The target is a hemerythrin family protein from Geothrix.

Target sequence: MAFLSWHQRFSVGHAEIDQQHRRLFELVNHFDDVIQMGMPGELPHIVEDIISLGDAHFRFEEGVIQDTGFPRVAEHRKMHAELLDQIRVMQTRLMAGGHVSHKAVVRFLADWLTNHILREDMEYKPYLRT

Starting minibinder: NMTKEEAKEIIQALIELLENSGAKQENILEMLSKLKEMSEEIKEEYVDEDEVDYLAILAAIVINAVEKAQ

In silico complex, binder last:
Amino acid sequence: MAFLSWHQRFSVGHAEIDQQHRRLFELVNHFDDVIQMGMPGELPHIVEDIISLGDAHFRFEEGVIQDTGFPRVAEHRKMHAELLDQIRVMQTRLMAGGHVSHKAVVRFLADWLTNHILREDMEYKPYLRT
Amino acid sequence: NMTKEEAKEIIQALIELLENSGAKQENILEMLSKLKEMSEEIKEEYVDEDEVDYLAILAAIVINAVEKAQ
Repeated sequence: MAFLSWHQRFSVGHAEIDQQHRRLFELVNHFDDVIQMGMPGELPHIVEDIISLGDAHFRFEEGVIQDTGFPRVAEHRKMHAELLDQIRVMQTRLMAGGHVSHKAVVRFLADWLTNHILREDMEYKPYLRT
Repeated sequence: NMTKEEAKEIIQALIELLENSGAKQENILEMLSKLKEMSEEIKEEYVDEDEVDYLAILAAIVINAVEKAQ
């Protein structure tokens, strides 16, 4: 069973952005799977993959919404930078001797991803028409 | 072991820190919402270790955001 399940309510109506969001869901699910399999040595690599894919996704998304005339592109870019910074703070805690629960990290990653999509990305959805 | 009361006091202190900081980051409202939700969801006399660690992650993020606002 997947920890995060994709639903139509996450769609911003853009096939490539939606695919990239799904890939991020898959990485968070992979993190959770690795915890369940008892393989914590893989977790730092998965966090780095989430950061790398997230950064590439954010650059792609920003380019797409810039082209649409979405009026809050600069604000959205700033939100993306802040979200990546939050993940880096969490990564530092995870790496600093393993004193953070892996289930707490999964909860953080899932909330980070789903809240951004549902609260911030939905603002540009009307501008992606046509 | 952290009690419910200790956790709620920490959450309230983090909320006040964000509100008083002058931080203008777009994600501050999301953090405030998460903190308020977490405070409302704590029902057990003692907070489990996973929730303590989640609160610690949020606290680190809040402190970092406030420091950057200065």

All structures and effects described here are computed predictions, with no laboratory measurement behind them.

What does E26D+Y54V do to the starting binder? Predicted affinity decreases sharply. In helix 2, E26 forms a salt bridge with target R72; in helix 3, Y54 lies against target R107 and F108 and hydrogen-bonds to D111. The mutant cannot be placed reliably, and either change could be responsible. The start remains the incumbent, the best design so far.

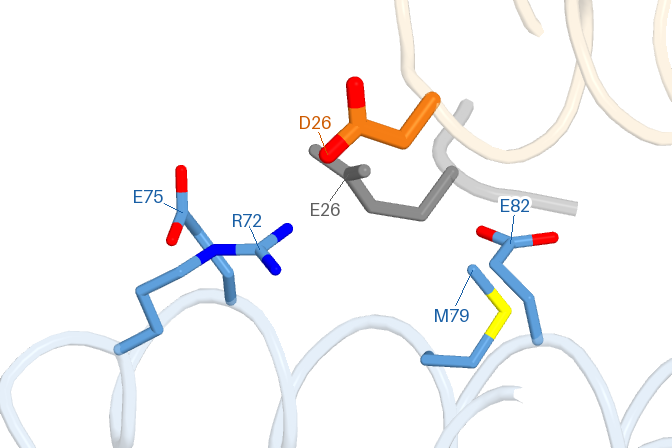
E26D near target R72, E75, M79 and E82, with the old side chain gray, the new one orange and target residues blue. Each close-up shows one of several predicted models, with close polar atoms joined by dashes; a bond that most other predictions lack is treated as absent in the text.

How does Y54W fare alone? It decreases predicted affinity, and no dependable binding arrangement emerges. Tryptophan is still aromatic, but it is bulkier and lacks the hydroxyl that tyrosine can offer target D111.

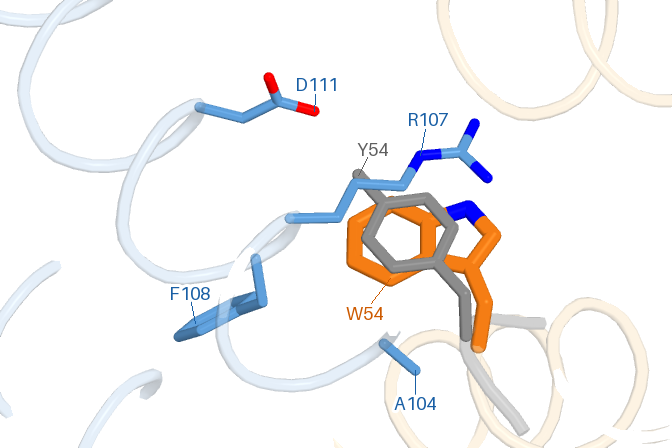
Y54W beside target R107, F108 and D111.

What about K34L+E41A+Y54H? Predicted affinity decreases, and the binder's placement is uncertain. K34 and E41, in helix 2, have little or no target contact. That casts suspicion on histidine's shorter reach at position 54, though the changes are not separated.

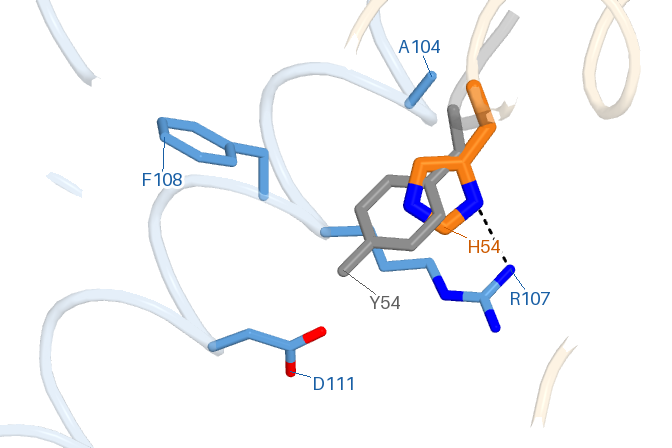
Y54H with target R107, F108 and D111.

What happens with S33D+I61V? Predicted affinity increases, making this the incumbent. In helix 2, S33 only grazes target R119, whereas aspartate forms a salt bridge with it. In helix 3, the smaller valine keeps isoleucine's contacts with target Q86, V89 and F108, while binder M31 settles against Q86. The new charge pair is a plausible cause, but valine may contribute.

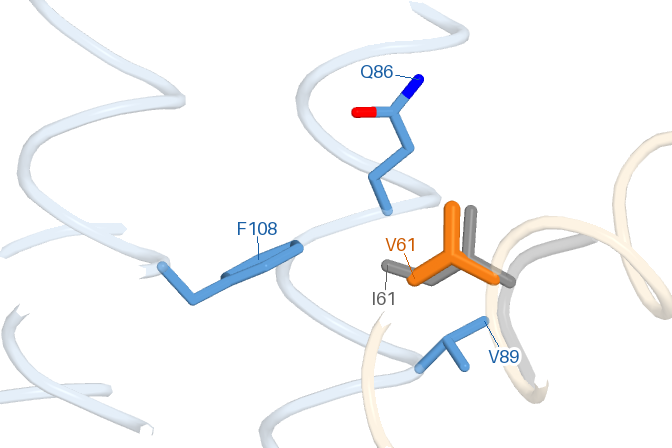
I61V among target Q86, V89 and F108.

How does Y54W behave in this new background? It brings a large decrease in predicted affinity, again without a trustworthy pose. Tyrosine's fit against target R107, F108 and D111 seems to need more than an aromatic ring.

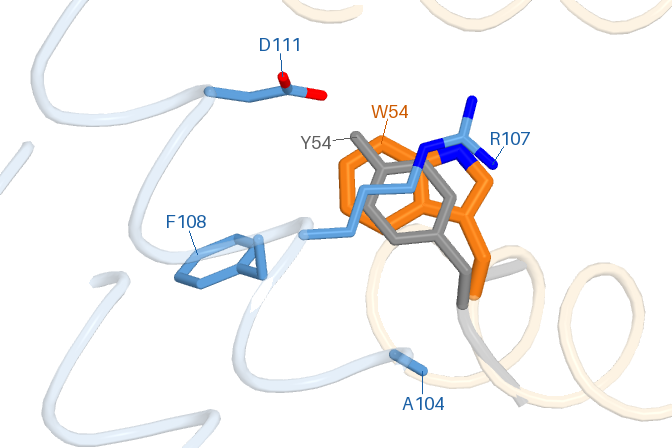
Y54W near target A104, R107, F108 and D111.

Where does M31N+K34E+Y54N lead? Predicted affinity decreases steeply. In the incumbent, M31 touches target Q86 and K34 pairs with target D111. Reversing that charge could repel D111, and asparagine at 54 has no ring to lay against target F108, but the modelled complex is too uncertain to confirm either idea.

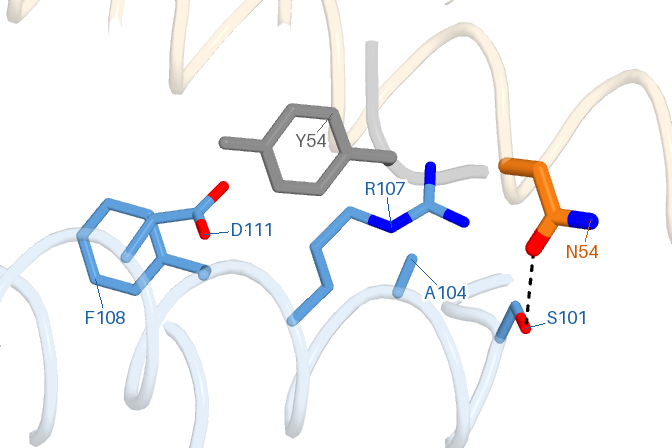
Y54N alongside target R107, F108 and D111.

What comes of E51I+L58K, both in helix 3? Predicted affinity decreases. Position 51 only brushes target R107 either way. Lysine takes over leucine's contact with target F108, probably a poor exchange because it brings charge to a nonpolar surface. Binder K34 also loses its salt bridge to target D111.

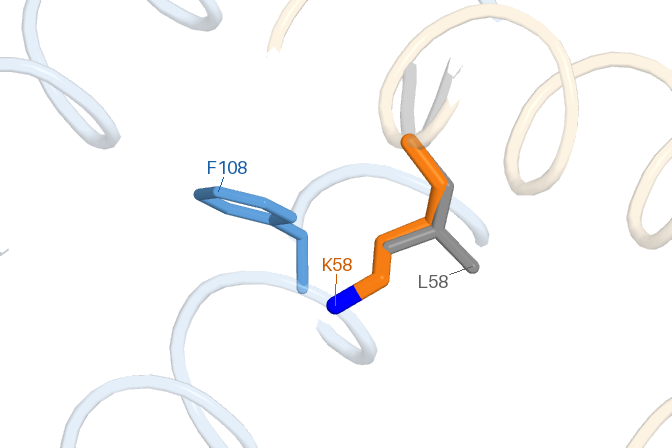
L58K next to target F108.

Does the loop change Q25N matter? It increases predicted affinity and is carried forward. The shorter amide trades a faint contact with target K78 for a faint one with E82, which does little to explain the gain.

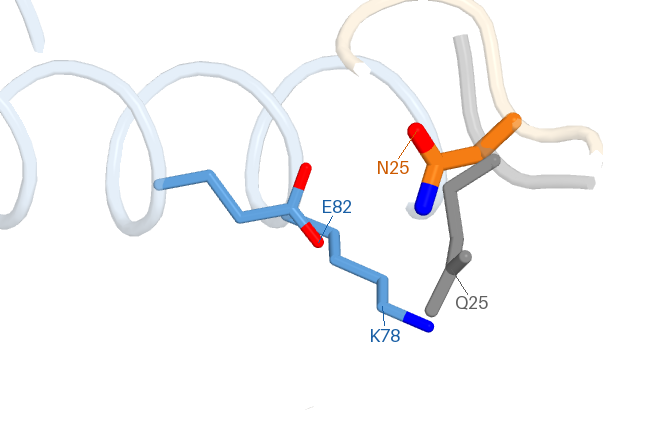
Q25N with target K78 and E82.

How does N27Y+K34Q+Y54Q compare? Predicted affinity decreases greatly, and no convincing pose is found. The changes remove the helix 2 asparagine that hydrogen-bonds to target E82, the charge that pairs with target D111, and the ring lying on target F108. Any of these losses could matter.

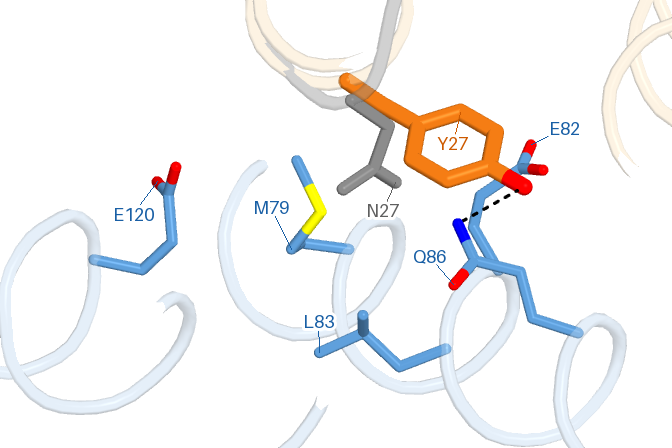
N27Y near target M79, E82, L83 and Q86.

And N27E by itself? The result is a decrease in predicted affinity. Glutamate finds a hydrogen bond to target Q86, but gives up the one to E82 and puts a negative charge beside that acid, so repulsion is a likely cost. Binder E30 also stops resting on target R119.

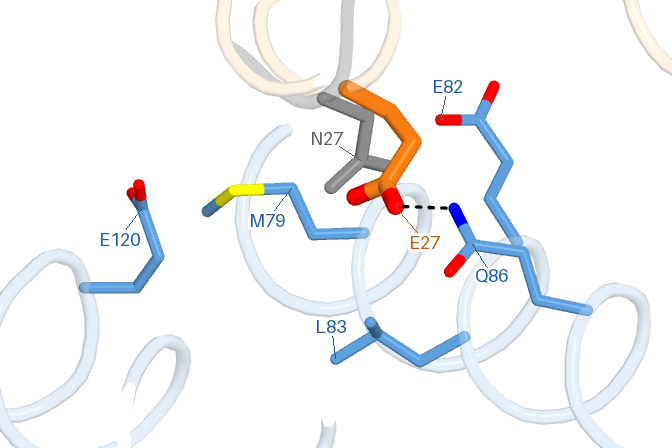
N27E beside target E82 and Q86.

What is the effect of E26G+E30S+A56G? Predicted affinity increases, and this mutant becomes the incumbent. Both helix 2 glutamates sit near target E120, so removing them plausibly eases repulsion, and S30 adds a hydrogen bond to target N115. Position 56, in helix 3, only skims target R93 before and after. The gain comes despite reduced contact with target M79 and Q86 and a lost hydrogen bond from binder N64 to target D85.

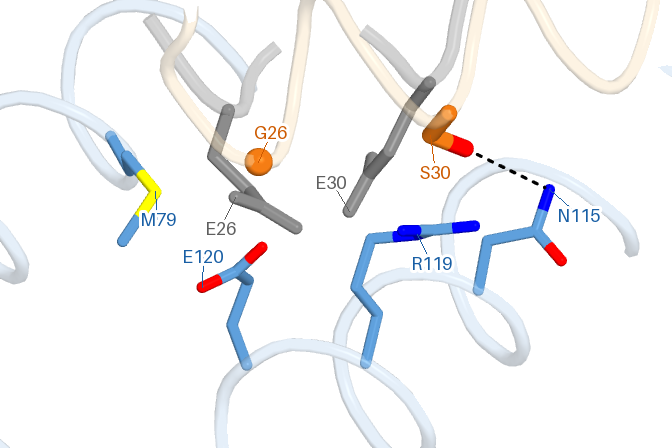
E26G+E30S with target M79, N115, R119 and E120.

What does M31V+D50E+E51S bring? A large decrease in predicted affinity follows. Early in helix 3, the longer E50 keeps touching target K103 but loses aspartate's hydrogen bond to S101, while S51 cannot keep the incumbent's salt bridge to target R107. Binder I57 also slips off target V100. Position 31 stays marginal, so the helix 3 changes look more costly.

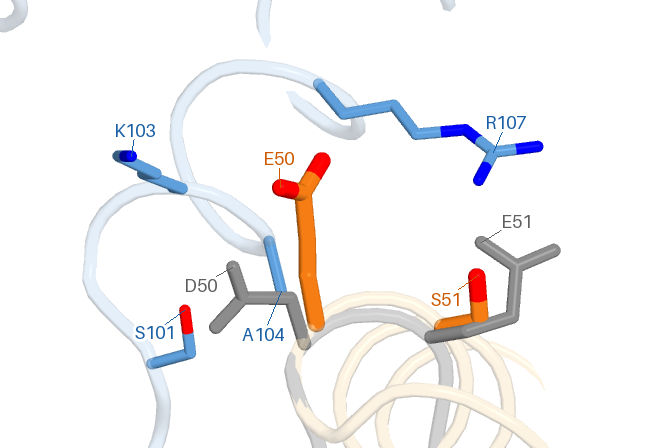
D50E+E51S near target S101, K103, A104 and R107.

How about D33E+I57M+V61N? Predicted affinity decreases markedly. E33 preserves the salt bridge with target R119. In helix 3, however, I57 nestles among target M90, V100, A104, V105 and F108, and methionine loses M90 and V100. N61 keeps valine's neighbors but puts a polar amide against target V89 and F108. Poorer hydrophobic packing at either position could explain the drop.

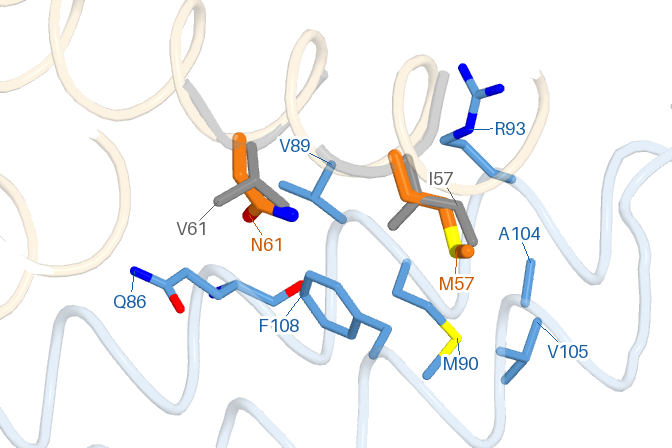
I57M+V61N among target V89, M90, A104, V105 and F108.

What follows from A23N+E49K? Predicted affinity increases, and both changes stay. Loop position 23 has no lasting target contact in either form. Nor does E49 in helix 3, but lysine there hydrogen-bonds to the backbone of target H99, possibly anchoring that loop. Binder E41 also gains a salt bridge to target R107, so the benefit may be partly indirect.

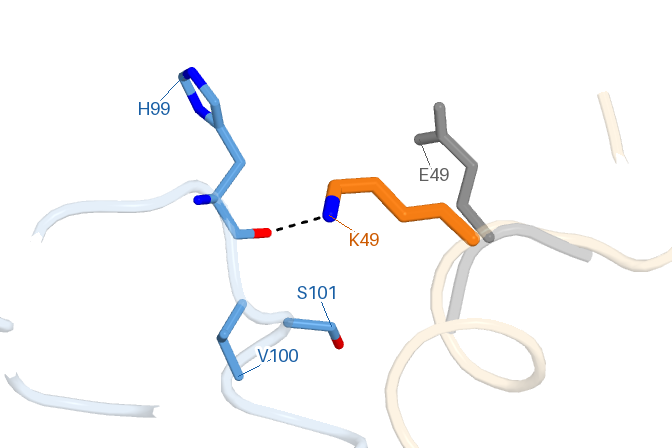
E49K beside target H99, V100 and S101.

What does V61S do alone? It decreases predicted affinity. Serine still touches target F108 but no longer reaches Q86 or V89, and binder L58 comes away from F108. A regained salt bridge from binder E51 to target R107 does not compensate, suggesting that position 61 needs nonpolar bulk.

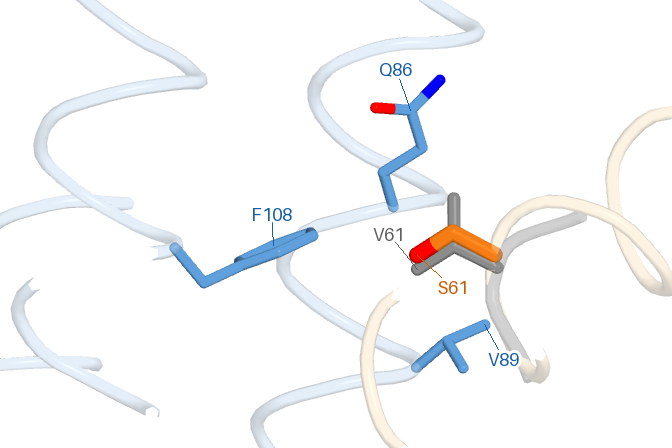
V61S with target Q86, V89 and F108.

How does M31Y+D53G turn out? Predicted affinity decreases substantially, although Y31 gains a hydrogen bond to target Q86. In helix 3, D53 rests against target V100 and S101 and hydrogen-bonds to the S101 backbone. Glycine loses all of this, and the links from binder K49 to target H99 and binder E41 to target R107 also vanish. Releasing the target loop probably outweighs the gains.

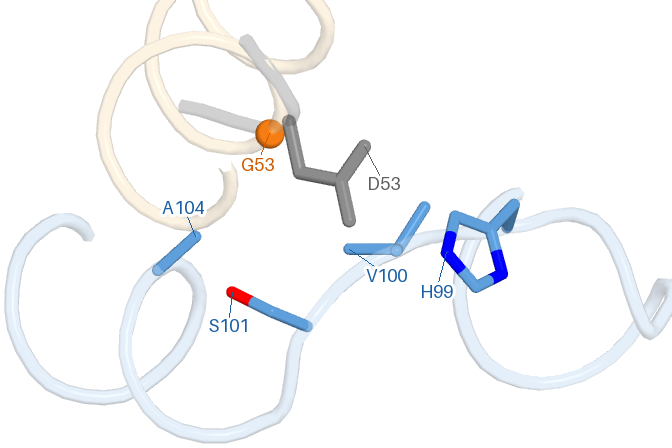
D53G near target H99, V100, S101 and A104.

What happens with K34M+M38L in helix 2? Predicted affinity increases, and the pair is kept. Methionine stays against target D111 without lysine's salt bridge, while L38 newly brushes target R107. Nearby, binder L29 meets target R119, and binder S30 moves its hydrogen bond from target N115 to R119. A better seating of the helix may repay the lost charge pair, though neither change is tested alone.

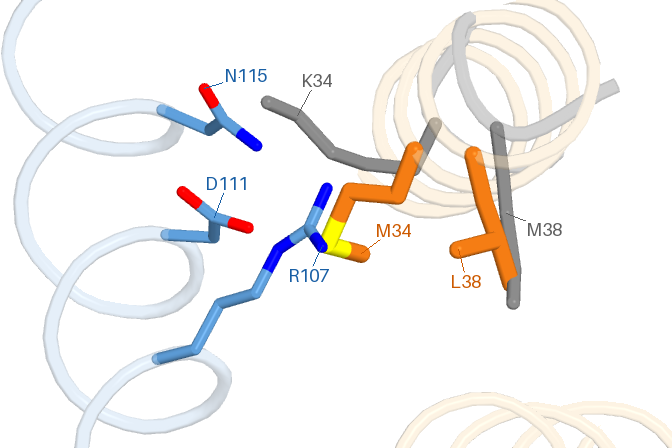
K34M+M38L with target R107, D111 and N115.

This last mutant is the best design overall, with predicted affinity far above the start. It carries A23N+Q25N+E26G+E30S+S33D+K34M+M38L+E49K+A56G+I61V.

Final sequence: NMTKEEAKEIIQALIELLENSGNKNGNILSMLDMLKELSEEIKEEYVDKDEVDYLGILAAVVINAVEKAQ

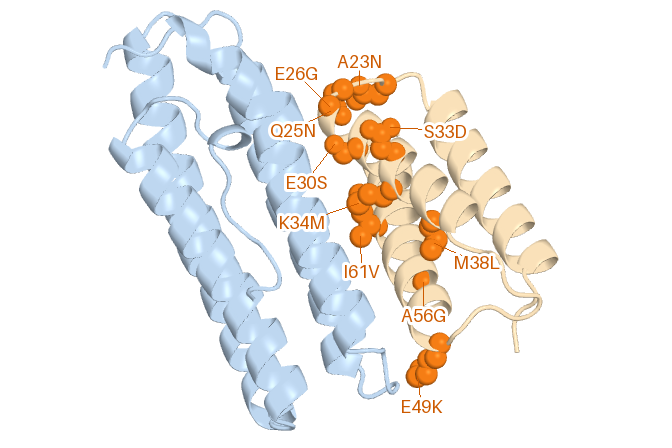
The final complex, with the target pale blue, the binder pale orange and side chains that differ from the start as orange spheres.

For this target, the predictions favor a nonpolar face on binder helix 3: I57, L58 and V61 covering the target patch around V89, M90, V105 and F108. Beside it, they favor tyrosine at binder position 54, combining ring packing with a hydrogen bond to target D111. Every mutant replacing it fares worse, although only tryptophan is tried alone.

Around that core, the preferred contacts are polar. Binder K49, D50 and D53 hold the target's H99–S101 loop, the neutral amide of binder N27 meets target E82, and acids at binder positions 33 and 41 pair with target R119 and R107. Small, uncharged residues appear to suit binder positions 26 and 30, and position 34 need not be charged. The predictions argue against placing acids beside target E82 or E120, putting polar side chains into the hydrophobic patch, or stripping away the contacts with the target loop.